Engineer: The target is a bacterial DUF59 domain-containing protein: MVETAEFNEQDVLEKLKGIIDPELEVNIVDLGLVYKINLNGNGGIALDMTLTAKGCPISNVIKYEVEEALKSIPGVNDVTVNFVWEPEWNPSMIKSDALKRLKTH

The starting nanobody, numbered sequentially along its chain: QVQLVESGGGLVQAGGSLRLACIASGRIRRSYLMAWFRQAPGKEREFVAAINWSGTKTYYGESVKGRFTISRDNAKNTVYLQMNRLKPEDTAVYFCAAFNLILAMLSPFDGAFFWGQGTQVTVSS

Folding the sequences together gives this model.
């Protein structure tokens, strides 16, 4: 039996786009860091995301920011953030608009 | 040029308290977080705490949550780490850092981190 969620994948993406540097005007979605969004239909979100290197010294700050953003979506009751390393991130994954903003800063 | 200078390290008995200070000079953008990291011999550098420019968001590593408090005084360009209930496991060189959250995710970009030279904290049993 599928339970209807109060949110969909687009709601998740919009919240993740709110994880942004306001001076650089780039967010983690446009940087190609979000790989997979899984919704279980019962208010659970499993997010696969990457970083450019294993052992990032601020990975727990990143995880906290993502979890808080997603928990703010009405109907969300469980958030799992998985750091994954395949495929390996590379700069071609940056959306062209975000790349332009990075270059002008 | 940004320079970060730590002070306040030293030798303290287990259960004691110590307050570190980090004075920043040069221009740090308001989008940067100020942070403390630590590194014990033979171990990787470990995140301890961070604070945003306005002081409205703070972040703590799990091993220090509830014992350490980060704060800042923007008039003095200073960030503090109040360390209470210290344990021998807290023994490390403590580094002040400033970092941009987004650029740090991309580590190959210039300007992601500025580091201080570190201050030694030794907690004796």
């Amino acid at each position: 039996m599928v339970e209807t969620a109060e949110f969909n994948e687009q709601d998740v993406l919009e919240k993740l786009k709110g994880i942004i540097d306001p001076e650089l005007e780039v967010n983690i979605v446009d940087l190609g860091l979000v790989y997979k969004i899984n919704l279980n239909g019962n208010g659970g979100i499993a997010l696969d995301m990457t970083l450019t290197a294993k052992g990032c010294p601020i990975s727990n700050v990143i995880k906290y920011e993502v979890e808080e953003a997603l928990k703010s979506i009405p109907g969300v009751n469980d958030v799992t953030v998985n750091f994954v390393w395949e495929p390996e991130w590379n700069p071609s994954m940056i959306k062209s608009d975000a790349l332009k903003r990075l270059k002008t800063h | 040029q940004v320079q970060l200078v730590e002070s306040g390290g030293g030798l303290v008995q287990a259960g004691g308290s110590l307050r570190l200070a980090c004075i920043a000079s040069g221009r740090i953008r308001r989008s940067y977080l100020m942070a403390w990291f630590r590194q014990a011999p033979g171990k990787e550098r470990e995140f301890v705490a961070a604070i945003n420019w306005s002081g409205t968001k703070t972040y703590y590593g799990e091993s220090v949550k509830g014992r350490f408090t980060i704060s800042r005084d923007n008039a003095k360009n200073t960030v503090y780490l109040q360390m209470n209930r210290l344990k021998p496991e807290d023994t490390a060189v403590y580094f002040c850092a400033a970092f941009n959250l987004i650029l740090a995710m991309l580590s190959p970009f210039d300007g992601a981190f500025f580091w201080g030279q570190g201050t030694q904290v030794t907690v004796s049993s």

Analyst: All structures and binding outcomes here come from computation, and none is measured.

Engineer: The first trial is Asn100Arg, in the binder's CDR3. Claim: this variant and the starting design are predicted to bind about equally. True or false?

Analyst: False; the variant is predicted to bind worse, so the start remains the incumbent. Asn100 hydrogen-bonds to the target's Asp21. Arginine could in principle pair with that acid, but the variant's placement is too uncertain to tell.

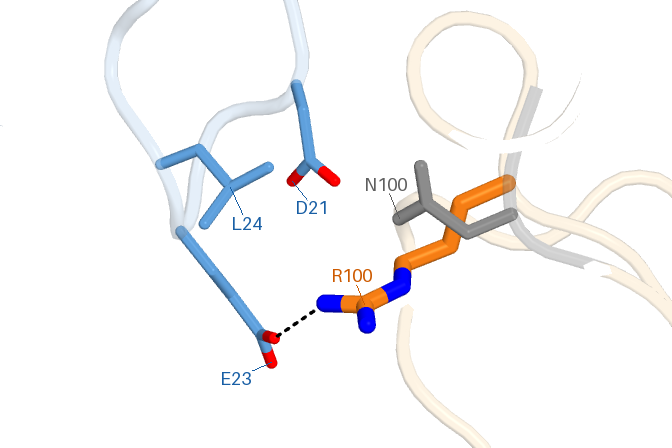
Asn100Arg beside target Asp21, Glu23 and Leu24, with the old side chain gray, the new one orange and target residues blue. These views use one predicted model apiece and draw its polar contacts as dashes; the text follows the consensus of the predictions, so the two can differ.

Engineer: Does Phe99Gly, also in CDR3, sacrifice predicted binding strength?

Analyst: Yes, a great deal. Phe99 rests against the target's Ile58. No reliable pose emerges with glycine, which presumably gives up that hydrophobic contact and loosens the loop.

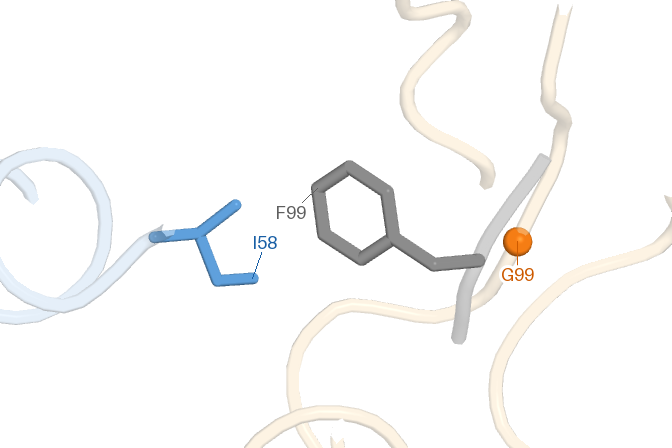
Phe99Gly with target Ile58.

Engineer: With Asn100His, is the binder expected to become less sticky?

Analyst: Yes, less sticky, and its position is uncertain. Histidine can donate a hydrogen bond, but its ring may not meet the target's Asp21 the way asparagine's amide does.

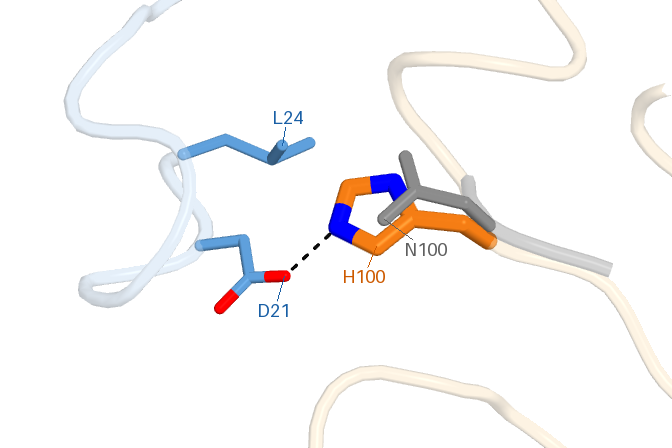
Asn100His with target Asp21 and Leu24.

Engineer: Claim: Tyr59Trp, in CDR2, leaves modelled binding about the same. True or false?

Analyst: False; modelled binding is worse. Tyr59 lies against Val61, Tyr64 and Glu65 on a target helix and hydrogen-bonds to Glu65. The variant has no dependable pose, though tryptophan's extra bulk and lack of a hydroxyl are plausible causes.

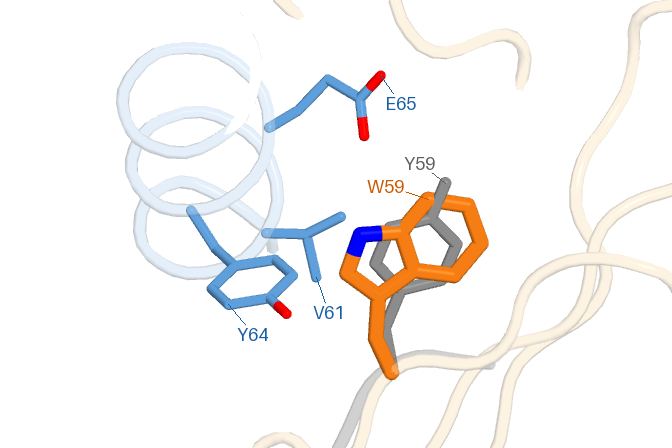
Tyr59Trp with target Val61, Tyr64 and Glu65.

Engineer: Does Leu101Pro, in CDR3, cost predicted strength?

Analyst: Yes, heavily. Leu101 contacts Ile62 and Glu65 on the same target helix. Proline has less reach and restricts the backbone, so it may distort the loop, but the model cannot place this variant with confidence.

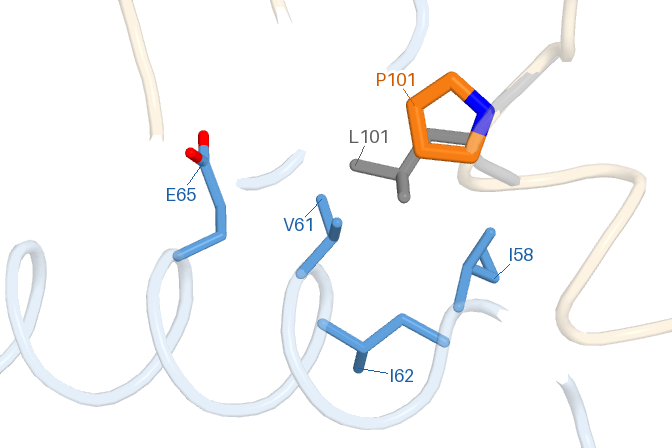
Leu101Pro with target Ile58, Val61, Ile62 and Glu65.

Engineer: Is the binder predicted to be less sticky with Leu106Ser, further along CDR3?

Analyst: Yes, far less. Leu106 nestles against the target's Leu31 and Trp89. The new pose is unresolved, but a small polar serine is probably a poor partner for those greasy side chains.

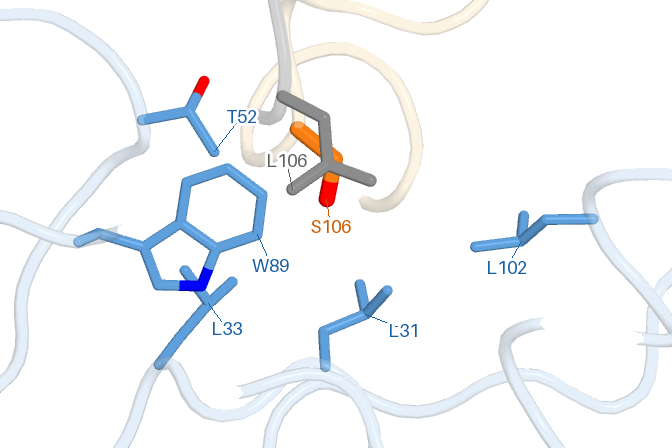
Leu106Ser with target Leu31, Leu33, Thr52, Trp89 and Leu102.

Engineer: Claim: the Asn100Lys variant and the incumbent bind about equally in the model. True or false?

Analyst: False; the variant is predicted to bind far worse, with no trustworthy pose. As with arginine, a positive charge does not make up for losing asparagine, which suggests that the geometry of the bond to target Asp21 matters more.

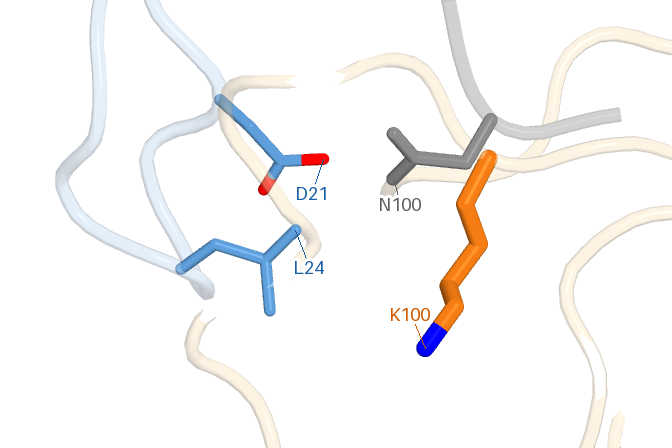
Asn100Lys laid onto the earlier design's pose, with target Asp21 and Leu24.

Engineer: Does Lys57Leu, in CDR2, sacrifice computed binding strength?

Analyst: Yes, strength drops. Lys57 forms a salt bridge with the target's Glu65. Uncharged leucine cannot, which likely explains the loss, although the variant's arrangement is unclear.

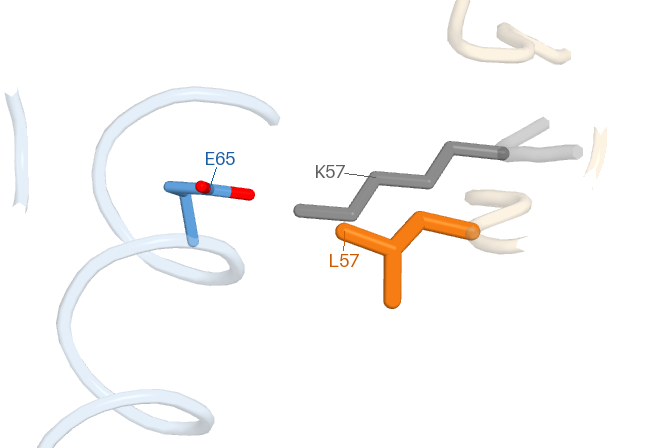
Lys57Leu with target Glu65.

Engineer: With Ala104Leu, in CDR3, should we expect a less sticky binder?

Analyst: Yes, the predicted loss is large. Ala104 touches the target's Ile58 with just a methyl group. Leucine may not fit there, though there is no firm pose to confirm a clash.

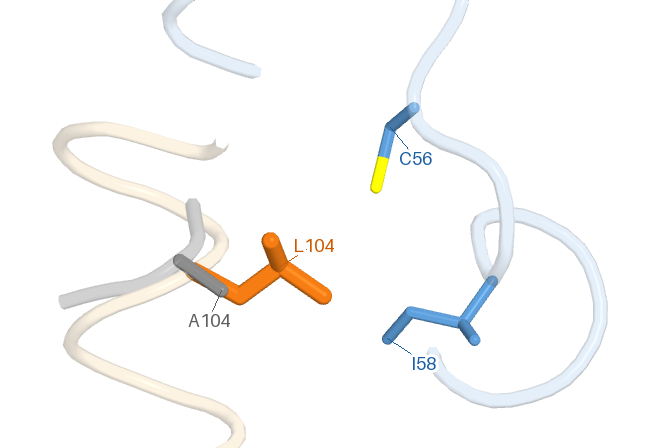
Ala104Leu with target Cys56 and Ile58.

Engineer: Claim: Ala104Phe roughly matches the incumbent in predicted binding. True or false?

Analyst: False; it comes out far worse, again without a settled pose. Both larger hydrophobic side chains fare badly, so I infer that space beside the target's Ile58 is tight at this position.

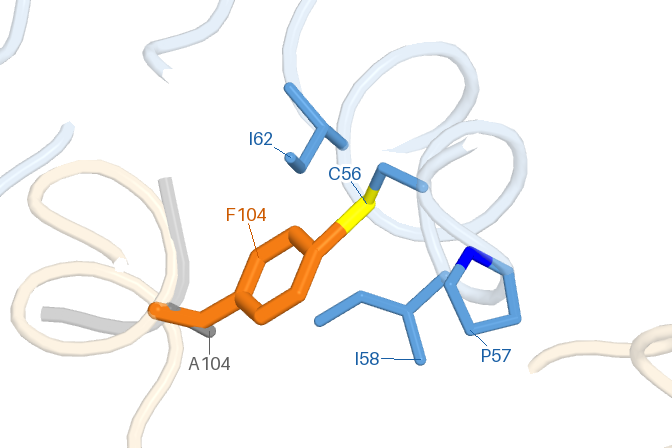
Ala104Phe with target Cys56, Pro57, Ile58 and Ile62.

Engineer: Does Phe113Trp, late in CDR3, sacrifice predicted strength?

Analyst: No, predicted strength improves, and this variant becomes the incumbent. Tryptophan covers the same target residues as phenylalanine, Pro57 and Ile58, perhaps more fully with its broader ring.

Contacts shift elsewhere too. Binder Ile102 gains target Val26 and loses Ile20, and binder Leu106 reaches target Leu102. Binder Arg29 and Met105 stop packing against target Glu23 and Leu51, respectively. The gain may therefore not be purely local.

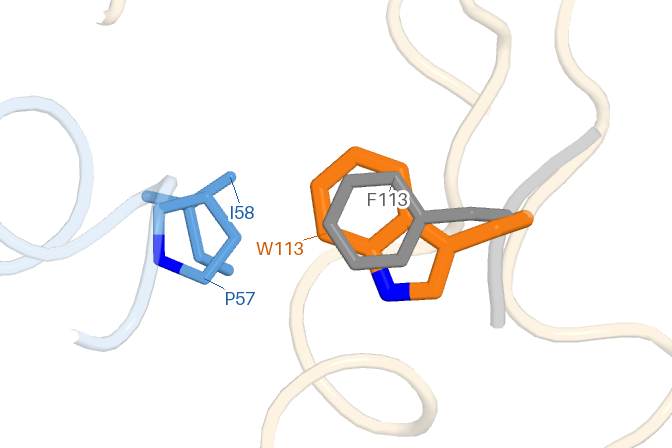
Phe113Trp with target Pro57 and Ile58.

Engineer: On that new incumbent, does Ile102Leu in CDR3 make the binder less sticky in the model?

Analyst: Yes, it is predicted to be less sticky. Ile102 contacts the target's Asp21, Val26 and Asn27; leucine keeps the first two and trades Asn27 for Ile20 and Leu31.

Binder Leu101 gains target Val61 and Ile62, and Met105 regains Leu51, while binder Phe47 loses target Asn60 and Leu106 loses Leu102. These exchanges do not clearly explain the decline.

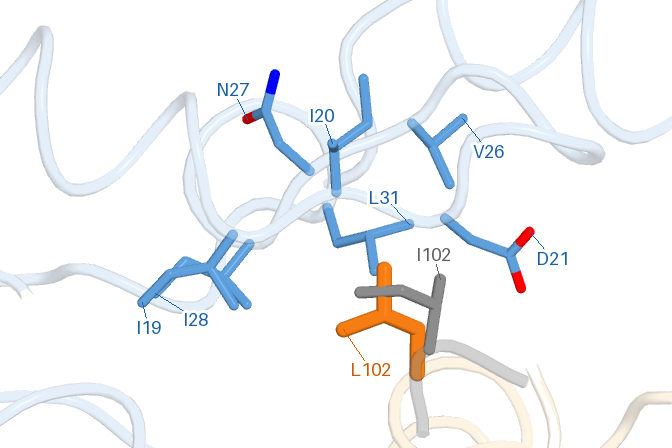
Ile102Leu with target Ile19, Ile20, Asp21, Val26, Asn27, Ile28 and Leu31.

Engineer: Claim: Ser31Leu, in CDR1, makes little difference to predicted binding. True or false?

Analyst: False; predicted binding is much worse. In the incumbent, Ser31 hydrogen-bonds to the target's Glu23. The variant cannot be placed reliably, but leucine lacks the hydroxyl and would put hydrophobic bulk beside an acid.

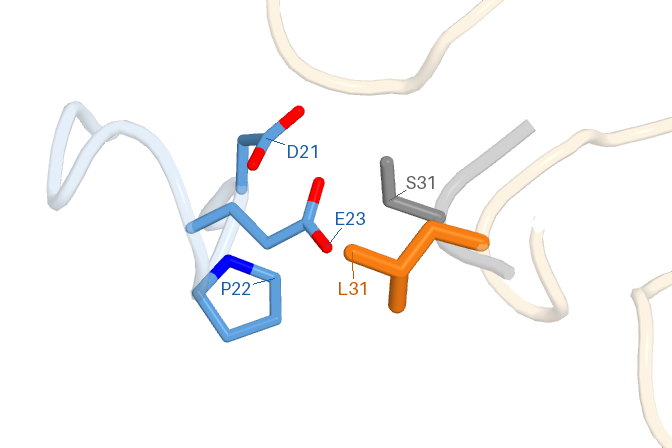
Ser31Leu laid onto the earlier design's pose, with target Asp21, Pro22 and Glu23.

Engineer: Does Ser31Val give up modelled strength?

Analyst: Yes, by a wide margin, and its pose is also doubtful. Valine is smaller than leucine but equally unable to bond to target Glu23. Together they suggest that this position suits something small and polar.

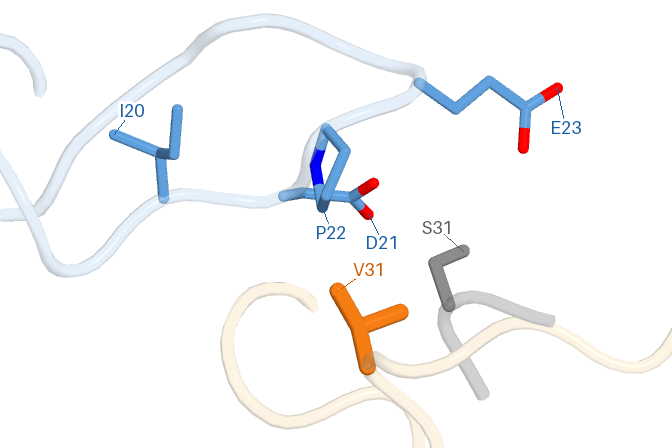
Ser31Val with target Ile20, Asp21, Pro22 and Glu23.

Engineer: With Asn100Thr, is the binder predicted to become less sticky?

Analyst: Yes, much less, with no clear placement. Threonine is compact and polar, yet shorter and branched near the backbone. Neither it nor the larger replacements seem to reproduce asparagine's fit with target Asp21.

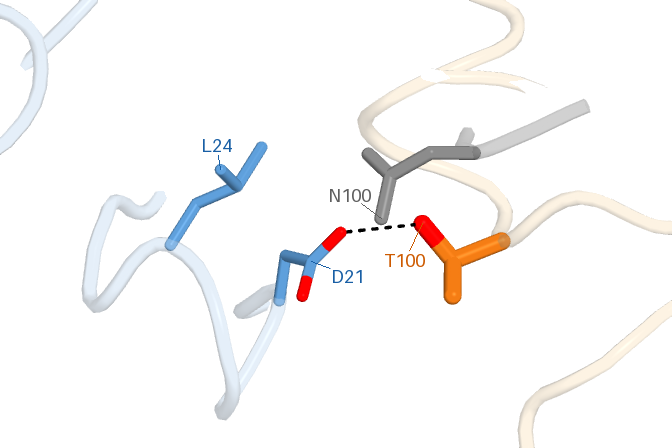
Asn100Thr with target Asp21 and Leu24.

Engineer: Claim: Ala50Leu, in CDR2, is computed to bind about as well as the incumbent. True or false?

Analyst: False; it is computed to bind far worse. Ala50 only grazes the target's Val61. That need not mean there is room to fill: leucine may crowd the helix or its own neighbors, though the uncertain pose leaves this open.

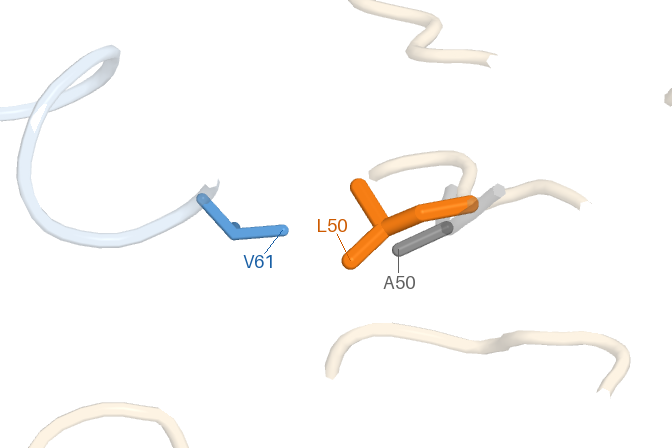
Ala50Leu with target Val61.

Engineer: Does Leu103Arg, in CDR3, sacrifice predicted strength?

Analyst: No, it improves the prediction and takes over as incumbent, keeping Trp113. Leu103 contacts only the target's Leu24. Arginine retains that contact, lies against Asp21 and forms salt bridges with both Asp21 and Glu23. Its long carbon stem and charged tip appear to suit this part greasy, part acidic loop.

Elsewhere, binder Ser31 gains target Pro22, and Phe99 and Leu101 gain Val61, while Met105 loses target Ile28 and Trp113 loses Pro57.

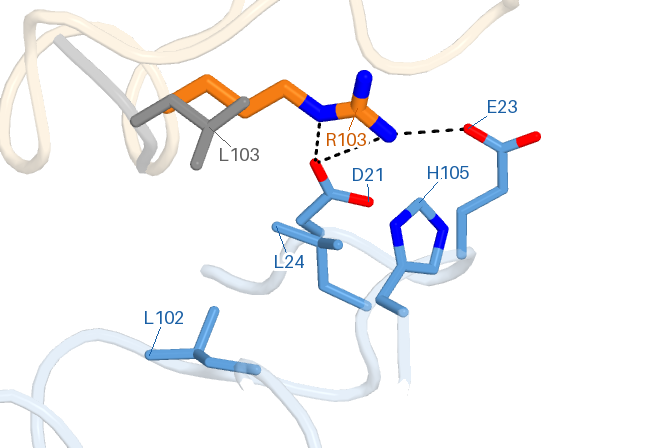
Leu103Arg with target Asp21, Glu23, Leu24, Leu102 and His105.

Engineer: With Leu33Arg added in the binder's CDR1, is it expected to become less sticky?

Analyst: No, it is predicted to be stickier, and the mutation is kept. The binder's Leu33 merely brushes target Val61, whereas arginine forms a salt bridge with Glu65.

That acid changes partners, losing its salt bridge with binder Lys57 and its hydrogen bond with Tyr59. Binder Leu101 also lets go of Val61. Arginine may be the better-placed partner for Glu65, though the contacts alone do not establish that.

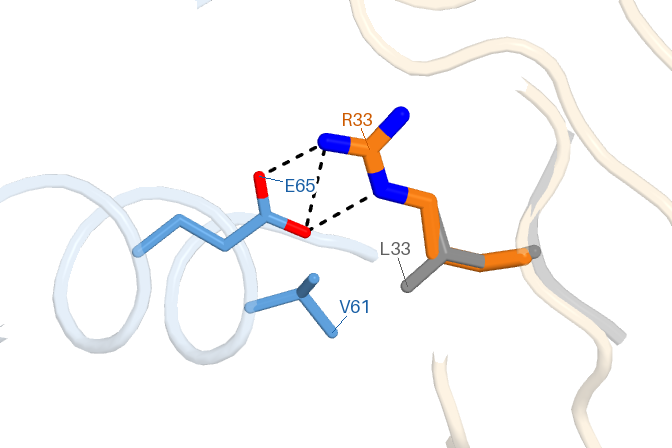
Leu33Arg with target Val61 and Glu65.

Engineer: Which design is best overall?

Analyst: The one carrying Leu33Arg/Leu103Arg/Phe113Trp. It is predicted to bind far better than the start, with moderate confidence in its interface.

Its sequence is: QVQLVESGGGLVQAGGSLRLACIASGRIRRSYRMAWFRQAPGKEREFVAAINWSGTKTYYGESVKGRFTISRDNAKNTVYLQMNRLKPEDTAVYFCAAFNLIRAMLSPFDGAWFWGQGTQVTVSS

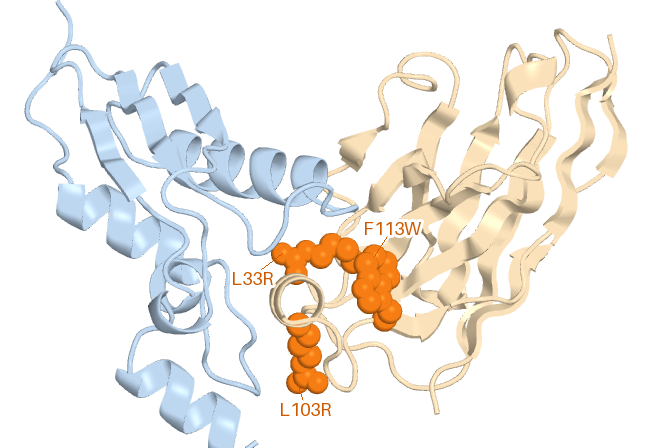
The whole final complex, with the target pale blue, the binder pale orange and side chains that differ from the start as orange spheres.

Engineer: What does this target want from a binder?

Analyst: The predictions favor hydrophobic contact, mostly from CDR3, combined with well-placed positive charges. Binder Arg103 pairs with target Asp21 and Glu23, Arg29 with Glu23, and Arg33 with Glu65. Charge is not welcome everywhere: at binder position 100, asparagine beats arginine, lysine, histidine and threonine.

For the nonpolar surfaces, they favor aromatic Phe99 and Trp113 against target Ile58, Tyr59 against Val61 and Tyr64, Leu101 against Ile62, and Leu106 against Leu31 and Leu102. Binder position 102 prefers isoleucine to leucine along the target's Ile20 to Leu31 stretch. Binder Met105, never varied, adds hydrophobic contacts and a backbone hydrogen bond to target Thr52.

On the binder, the predictions argue against enlarging Ala50 or Ala104, making Ser31 hydrophobic, putting tryptophan at 59 or proline at 101, and stripping the large side chains from 99 or 106. Removing Lys57's charge is also unfavorable, at least while it partners the target's Glu65.